Researcher: A proline at the start of a short helix marks this site on the high-affinity zinc uptake system protein ZnuA.

The target sequence is: MFNPRAAALCALLFATPAMADVPRVVTDIAPVHGLVSKVMQGLGTPHLIVRPGASPHDHDLRPSDAGALQSADAVFWIGTALTPQLESRIETLAGSAVSVQLLNLPGTETLAFRLGATFGPDDHGHDADTPAPGTAPDHDHDHDHDQSGTDPHAFLSPDNARLWLGEIASTLSGLDPENAAIYVANAAAGQAEIDTVVAEIEPTLAALSDVRYVVFHDAYQYFERRFGLAPIGAINLSDASDPSPTRLDAMRAATKGQNVVCAFSEPQFNPGLIAAVFGGTDTKTAVLDPLGTAIPIGPGFYPALLRDLAQGMADCL

The starting minibinder is: SEERRIVEEIIAILARIVRALQRRAKEIEDSGDGNSPEARRLRQMADDILIIIAELQRIYDKLQ

Here is the predicted structure of the unmutated complex.
């Protein structure tokens, strides 16, 4: 005597579709959106707050962004060190969502901001548990500038990205246990893609380890550390403002006679500032983009970002 | 600041209204007519309120 209701219940359990119950996810920047998109591939698409070409530090909130936040189940973002305005927007609009600051996750490697016109051998930044260099006792004016914090560009570490793929999958699996196997498989595929790209670019970048270069903005510390690169210094230590004439003069003096091969600018900064330092020299100029503004957003973004940075450095160095 | 607290309370109220409008529109759509004029009007009202929320959030971000 068969129980047709028991057979129907078993069929429903095995036939449950991955439909409109997929978590609604918000992300801050394109690299984070890329990692989350990879984990969610085939199930859904996260929302991106900071559009390509917009500043993470200061960007307009659109009605679609407010709508995404107020309906969000999860928010993945670097954290307040990169997008300070997003903290208040999550508090006001996404108070019931799981908020994950990737920079704060256990196992994330973090580095302190680098200081000075040029970087010494030990200026690669420090782990989060290392005292900041600017806390020496004979600095009575260390409260004038709050740049001794964590460098927020941690997404340029492939090792951090690998870790974060796993943590994104774990978080989404907790919110959506029905699709947990898919999230875990997608995260593993993303990790394998990162490993492939790292193996591809590592020999090229290793050949550049002794080449002398300057960056406009000190955004690449995590990438440089991973691949054994070191710039002489950064023209601008601030994300938000152009360097002073005094800063430009200090950089010019510090790089004089150093045989600087390349000075890297960024898409949103004035190329004339590079020329002010290196005009009349043999130093080449090129563009790097830590946010990959020309790369299509989505699940292929992060491997393409690593390739783009490696290509940009190899072409000029 | 007192101004930040007031703006935050207004945003919270408006966000609750948006969720109620969207929930009601979904109920109408799920009951059989995905093209209901009433559901579309409710979604448009929610969208209009989201414009106001975005402006209030900009004000909130600048207050200190």
């Amino acid at each position: 005597m068969f129980n047709p209701r028991a057979a129907a219940l078993c069929a429903l359990l095995f036939a449950t579709p991955a439909m409109a119950d997929v978590p609604r996810v918000v992300t801050d920047i394109a690299p984070v959106h890329g990692l989350v998109s990879k984990v969610m591939q085939g199930l859904g698409t996260p929302h991106l707050i900071v559009r390509p070409g917009a500043s993470p530090h200061d960007h307009d909130l659109r009605p679609s962004d407010a709508g995404a936040l107020q309906s969000a189940d999860a928010v993945f973002w670097i954290g307040t060190a990169l997008t300070p305005q997003l903290e208040s927007r999550i508090e006001t609009l996404a108070g019931s969502a799981v908020s994950v600051q990737l920079l704060n996750l256990p196992g994330t490697e973090t580095l302190a901001f680098r200081l000075g016109a040029t970087f010494g051998p030990d200026d690669h930044g420090h782990d989060a548990d290392t005292p900041a260099p600017g806390t020496a006792p004979d600095h009575d004016h260390d409260h004038d500038h709050d740049q001794s914090g964590t460098d927020p560009h941690a997404f340029l570490s492939p090792d951090n990205a690998r870790l974060w793929l796993g943590e994104i999958a774990s978080t989404l699996s907790g919110l959506d246990p029905e699709n947990a196997a898919i999230y875990v498989a997608n995260a593993a595929a993303g990790q394998a893609e990162i490993d492939t790209v790292v193996a591809e670019i590592e020999p090229t970048l290793a050949a550049l380890s002794d080449v002398r270069y300057v960056v406009f903005h000190d955004a690449y510390q995590y990438f440089e550390r991973r691949f054994g690169l070191a710039p002489i210094g950064a023209i601008n230590l601030s994300d938000a403002s152009d360097p002073s004439p005094t800063r430009l003069d200090a950089m010019r003096a510090a790089t004089k006679g150093q045989n600087v091969v390349c000075a890297f600018s960024e898409p949103q900064f004035n190329p004339g500032l590079i020329a002010a330092v290196f005009g009349g020299t043999d130093t080449k100029t090129a563009v790097l983009d830590p946010l990959g503004t020309a790369i299509p957003i989505g699940p292929g973004f992060y491997p393409a970002l690593l390739r783009d940075l490696a290509q940009g450095m190899a072409d000029c160095l | 600041s007192e101004e930040r607290r007031i703006v935050e309370e207004i945003i919270a109220i408006l966000a609750r209204i948006v969720r109620a409008l969207q929930r009601r529109a979904k109920e109408i759509e799920d009951s059989g007519d995905g093209n209901s004029p009433e559901a579309r009007r409710l979604r448009q009202m929610a969208d209009d309120i989201l414009i106001i929320i975005a402006e209030l959030q900009r004000i909130y971000d600048k207050l200190q």

How do they meet?

Modeller: All structures and outcomes here are computed predictions, not measurements. The binder's second helix lays L50 and I51 against that proline, target P63, while binder Q57, R58, Y60 and D61 meet a patch formed by target L61, S88, R89 and T92. The first helix reaches target Q70. Each design is compared with the baseline, the best design so far.

Researcher: Binder I51, in the second helix, rests on target P63. What does I51Y do?

Modeller: Predicted binding is about the same, so the baseline stays. Tyrosine also lies against P63, and its larger ring apparently adds nothing useful.

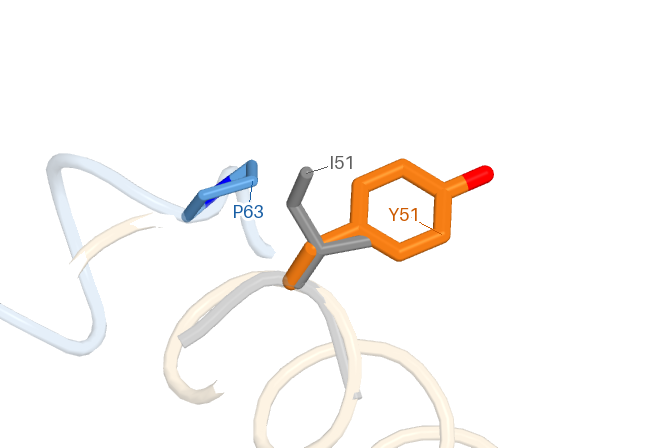
I51Y beside target P63, with the old side chain gray, the new one orange and target residues blue. Only one of the repeated predictions is pictured each time, with dashes for its possible hydrogen bonds; the text counts only contacts that most of the models share.

Researcher: What about A54M+R58Y+Y60F? Binder A54 grazes target L61, R62 and P63, R58 hydrogen-bonds to the target's L61 backbone, and Y60 leans on target T92.

Modeller: This is a poorer predicted binder, with no reliable placement on the target. Methionine may crowd a tight spot, or the arginine's bond may be missed, but the substitutions cannot be judged separately.

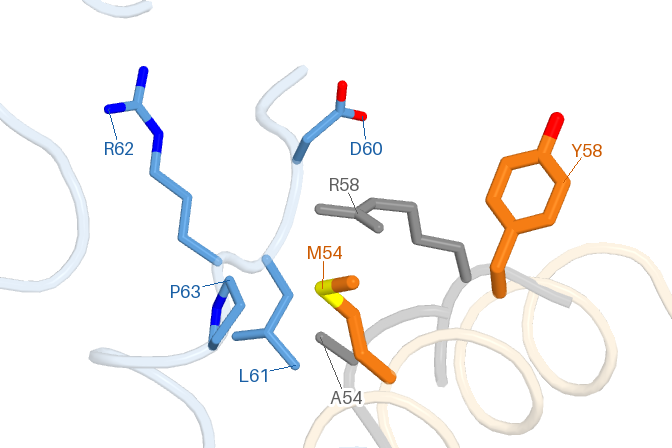
A54M and R58Y near target D60, L61, R62 and P63.

Researcher: In the first helix, binder Q22 hydrogen-bonds to target Q70. How does Q22E fare?

Modeller: Predicted binding is stronger, and Q22E enters the baseline. Glutamate keeps the bond, and binder R19 now also bonds to Q70. The carboxylate may be a better acceptor for the glutamine's amide, and it could help position R19 a helical turn away.

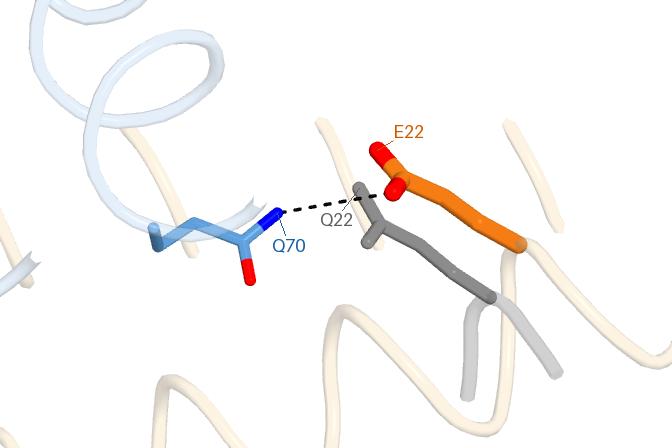
Q22E beside target Q70.

Researcher: And R19L, replacing the binder arginine that bonds to target Q70?

Modeller: That brings a large predicted loss, and the binder's position becomes uncertain. Leucine's side chain has neither a charge nor a hydrogen-bonding group, though this design cannot show which of arginine's properties matters.

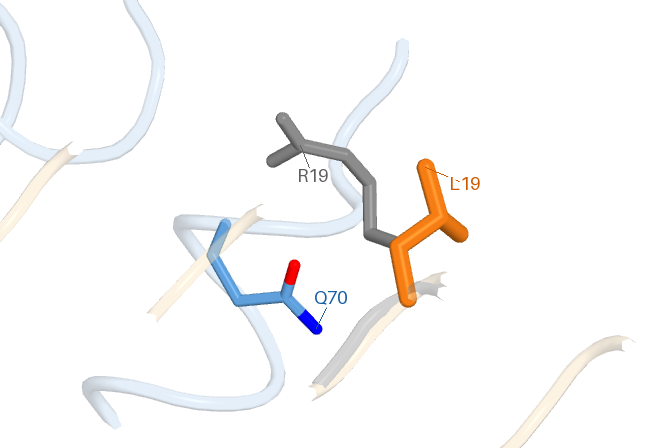
R19L near target Q70, with the variant overlaid on the baseline pose.

Researcher: Binder E8, in the first helix, only brushes target T92. What happens with E8K?

Modeller: It is a far better predicted binder, and E8K joins Q22E in the baseline. Lysine forms a salt bridge with target E91. Binder Y60 also gains a hydrogen bond to E91, and binder I11 settles against target L93. Reversing the charge probably turns repulsion near E91 into attraction.

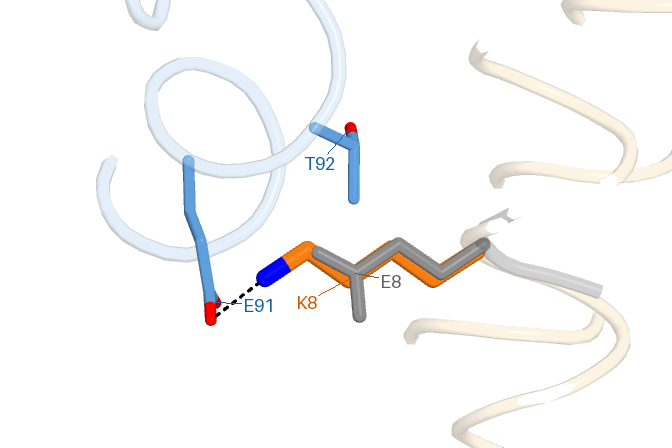
E8K near target E91 and T92.

Researcher: Consider R4K+I53V+Y60L. Binder R4 skims target S88, I53 contacts target L93, and Y60 lies against target S88 and T92 while bonding to E91.

Modeller: Predicted binding is weaker. K4 has no lasting contact, V53 scarcely reaches target A66 and L93, and L60 keeps only T92. Binder Q57 moves its hydrogen bond from target T92 to S88, and binder R19 releases target Q70. Shorter side chains may cover this surface less well, but no single substitution can be blamed.

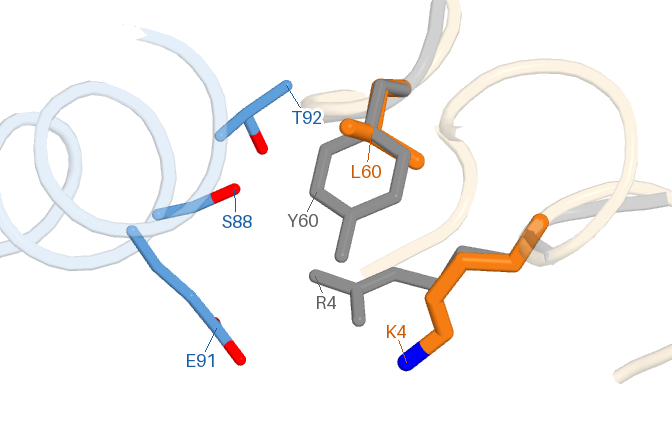
Y60L and R4K near target S88, E91 and T92.

Researcher: How about V18I+I51V+Q57M? Binder V18 lightly touches target Q70, I51 sits on target P63, and Q57 contacts target L61, R89 and T92, hydrogen-bonding to the threonine.

Modeller: Together they are predicted to destabilize the complex. The binder shifts, with I18 on P63, V51 out of steady contact and M57 against target R89 and L93. Binder R4 takes over from K8 in bridging to target E91, and binder L50 leaves target A66 and G67. The new seating seems less suitable, whichever substitution drives it.

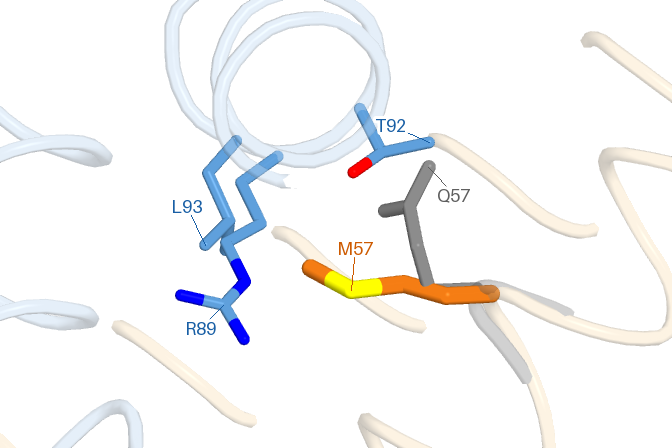
Q57M near target R89, T92 and L93, with the old binder overlaid on the new pose.

Researcher: Binder R19 still bonds to target Q70 in the baseline. What does R19S give?

Modeller: Much weaker predicted binding. Serine also bonds to Q70, while binder I53 loses its contact with target L93. Since leucine and serine both fare badly, that hydrogen bond alone cannot explain arginine's value. Its length or charge may matter.

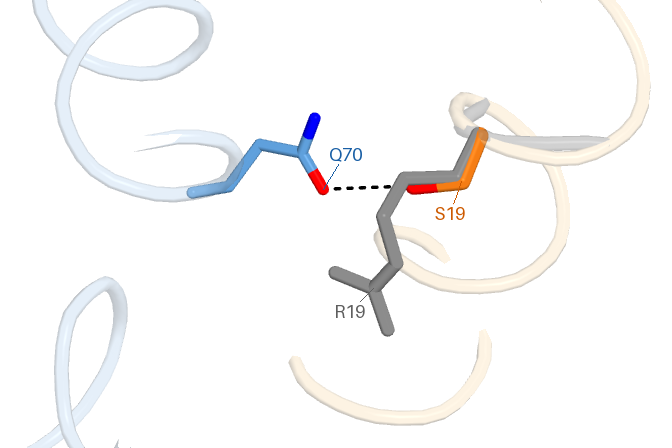
R19S beside target Q70, with the old binder overlaid on the new pose.

Researcher: Binder L50 lies across target P63, A66 and G67. What is the effect of L50Y?

Modeller: The predicted loss is large. Tyrosine keeps those contacts and reaches target Q70, but binder R19 loses its bond there and binder I11 leaves target L93. Alanine and glycine let a partner helix come close, so the bigger ring may disturb the fit elsewhere.

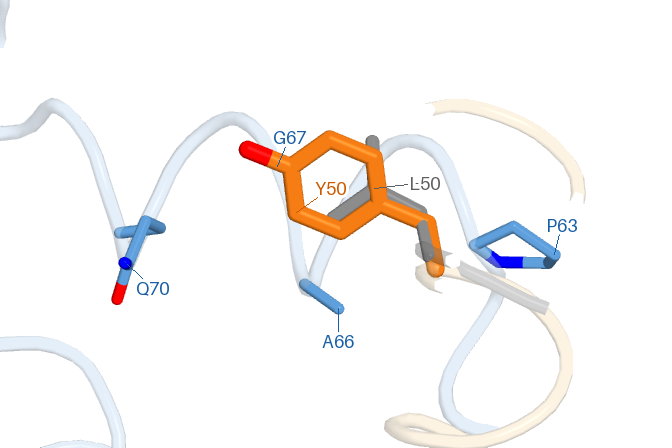
L50Y against target P63, A66, G67 and Q70.

Researcher: And Y60K? The binder's tyrosine touches target S88 and T92 and bonds to E91.

Modeller: This design is a far poorer predicted binder, and no dependable arrangement of the complex emerges. Lysine could in principle pair with E91, but a flexible chain probably cannot replace the ring's broad surface.

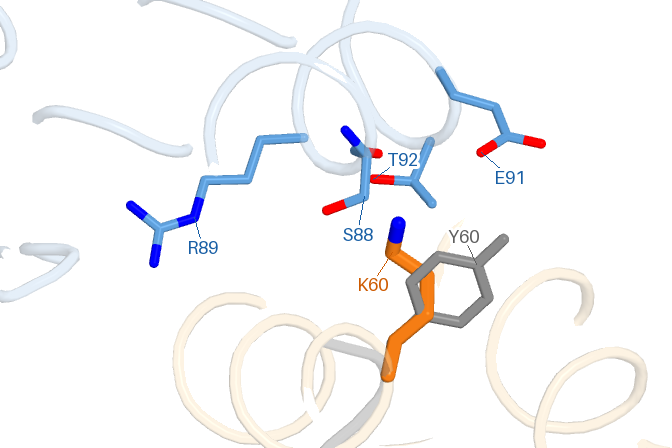
Y60K near target S88, R89, E91 and T92, with the variant overlaid on the baseline pose.

Researcher: Binder R4, early in the first helix, makes only glancing contact with target S88. What about R4V?

Modeller: Predicted binding weakens. Valine finds no steady partner, binder Y60 loses its bond to target E91, and binder Q57 no longer presses against target T92, although binder V18 meets target Q70. The contacts at position 4 explain little; valine's low helix preference or the lost positive charge might contribute.

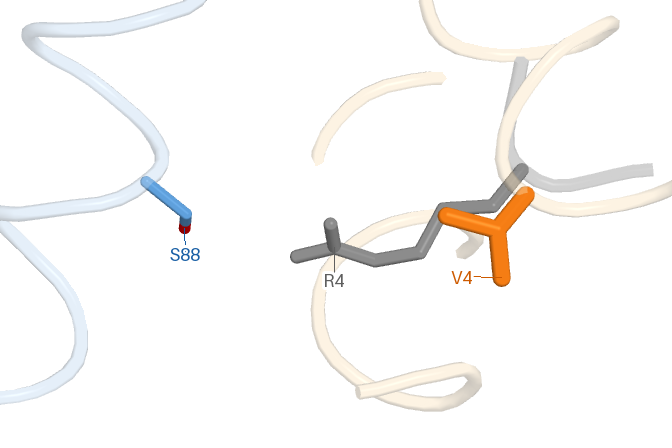
R4V near target S88.

Researcher: Take L50K+I51L+Y60M. Binder L50 covers target P63, A66 and G67, I51 shares P63, and Y60 meets target S88, E91 and T92.

Modeller: The combination is predicted to destabilize the complex greatly, leaving no trustworthy contacts to read. Putting a charge on a nonpolar patch and removing the tyrosine ring are both plausible costs, but their shares are unknown.

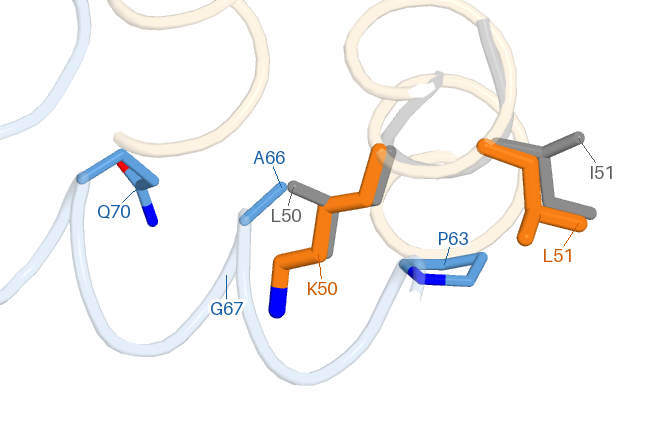
L50K and I51L near target P63, A66, G67 and Q70, with the variant overlaid on the baseline pose.

Researcher: What about A12R+D47E+Q57F? Binder A12 and D47 have no consistent target contact, while Q57 lies among target L61, R89 and T92, bonding to T92.

Modeller: There is a predicted gain, and all three enter the baseline. F57 keeps the glutamine's neighbours, without the hydrogen bond, and adds target L93. R12 just grazes target E91 and T92, and E47 has no steady partner. Binder R58 trades its backbone bond for contact with target D60, binder D61 bonds to target Q85, binder I11 moves from target L93 to T92, and binder R19 loses its bond to target Q70. An aromatic ring plausibly suits the two leucines, but Q57F is not isolated here.

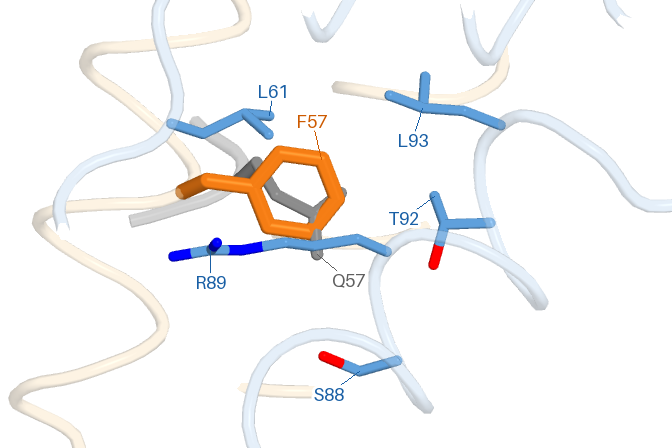
Q57F among target L61, S88, R89, T92 and L93.

Researcher: In this baseline, binder Y60 rests on target S88 alone. How does Y60K fare here?

Modeller: It is a poorer predicted binder, so tyrosine stays. Lysine hydrogen-bonds to S88, but binder D61 loses its hold on target Q85. The penalty is smaller than before, perhaps because the tyrosine now has less contact to lose.

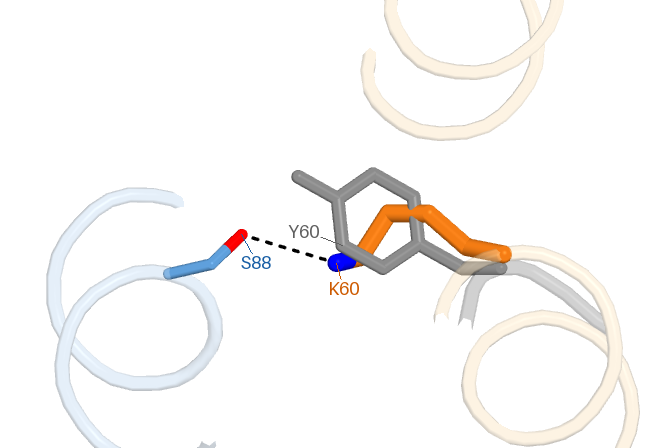
Y60K beside target S88.

Researcher: Binder A54 now sits against target P63. What does A54E do?

Modeller: Predicted binding is far weaker. Glutamate forms a salt bridge with target R89 and bonds to the target's L61 backbone, but it also presses against the like-charged target D60. The binder shifts, pulling its E22 bond off target Q70 and its L50 off target A66 and G67. Bulk and repulsion probably outweigh the new bonds.

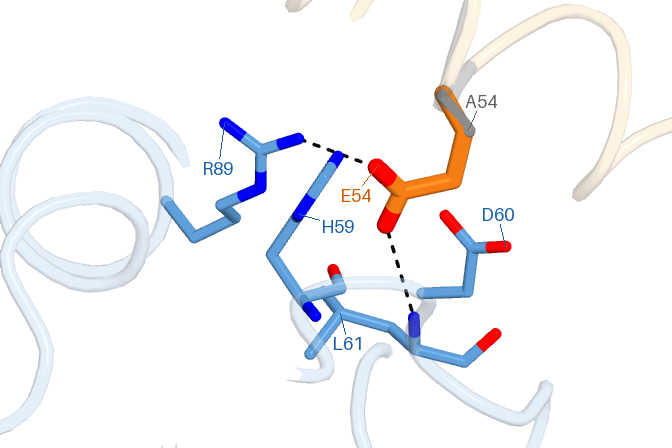
A54E near target H59, D60, L61 and R89, with the old binder overlaid on the new pose.

Researcher: Which design is best overall?

Modeller: The one carrying E8K+A12R+Q22E+D47E+Q57F, a far better predicted binder than the start, with a confidently modelled interface.

Its sequence is: SEERRIVKEIIRILARIVRALERRAKEIEDSGDGNSPEARRLRQMAEDILIIIAELFRIYDKLQ

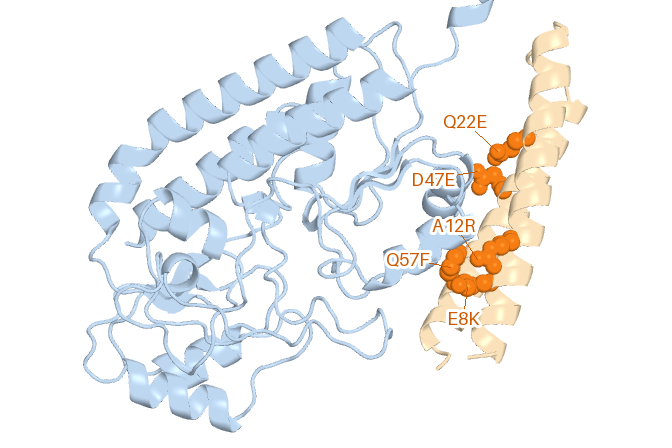
The final complex, with the target pale blue, the binder pale orange and side chains that differ from the start as orange spheres.

Researcher: So what does this target want from a binder?

Modeller: The predictions favor a nonpolar face on the second helix, with polar partners around it. Leucine at binder position 50 covers target P63, A66 and G67, helped at the proline by A54 and by I51, where tyrosine is also tolerated. Binder I53 meets target L93, and F57 spans target L61, R89, T92 and L93, though support for phenylalanine comes only from a combined design.

Around that face, they favor lysine at binder position 8 for target E91, glutamate at 22 for target Q70, and tyrosine at 60 against target S88. Binder R58 and D61 form salt bridges with target D60 and R89, respectively. The arginines at binder positions 4 and 19 appear worth keeping, although their contacts do not show why.

The predictions argue against tyrosine at 50, glutamate at 54 and lysine at 60. Each can add a local contact yet weaken predicted binding, so a substitution is best judged by how the whole binder sits afterwards.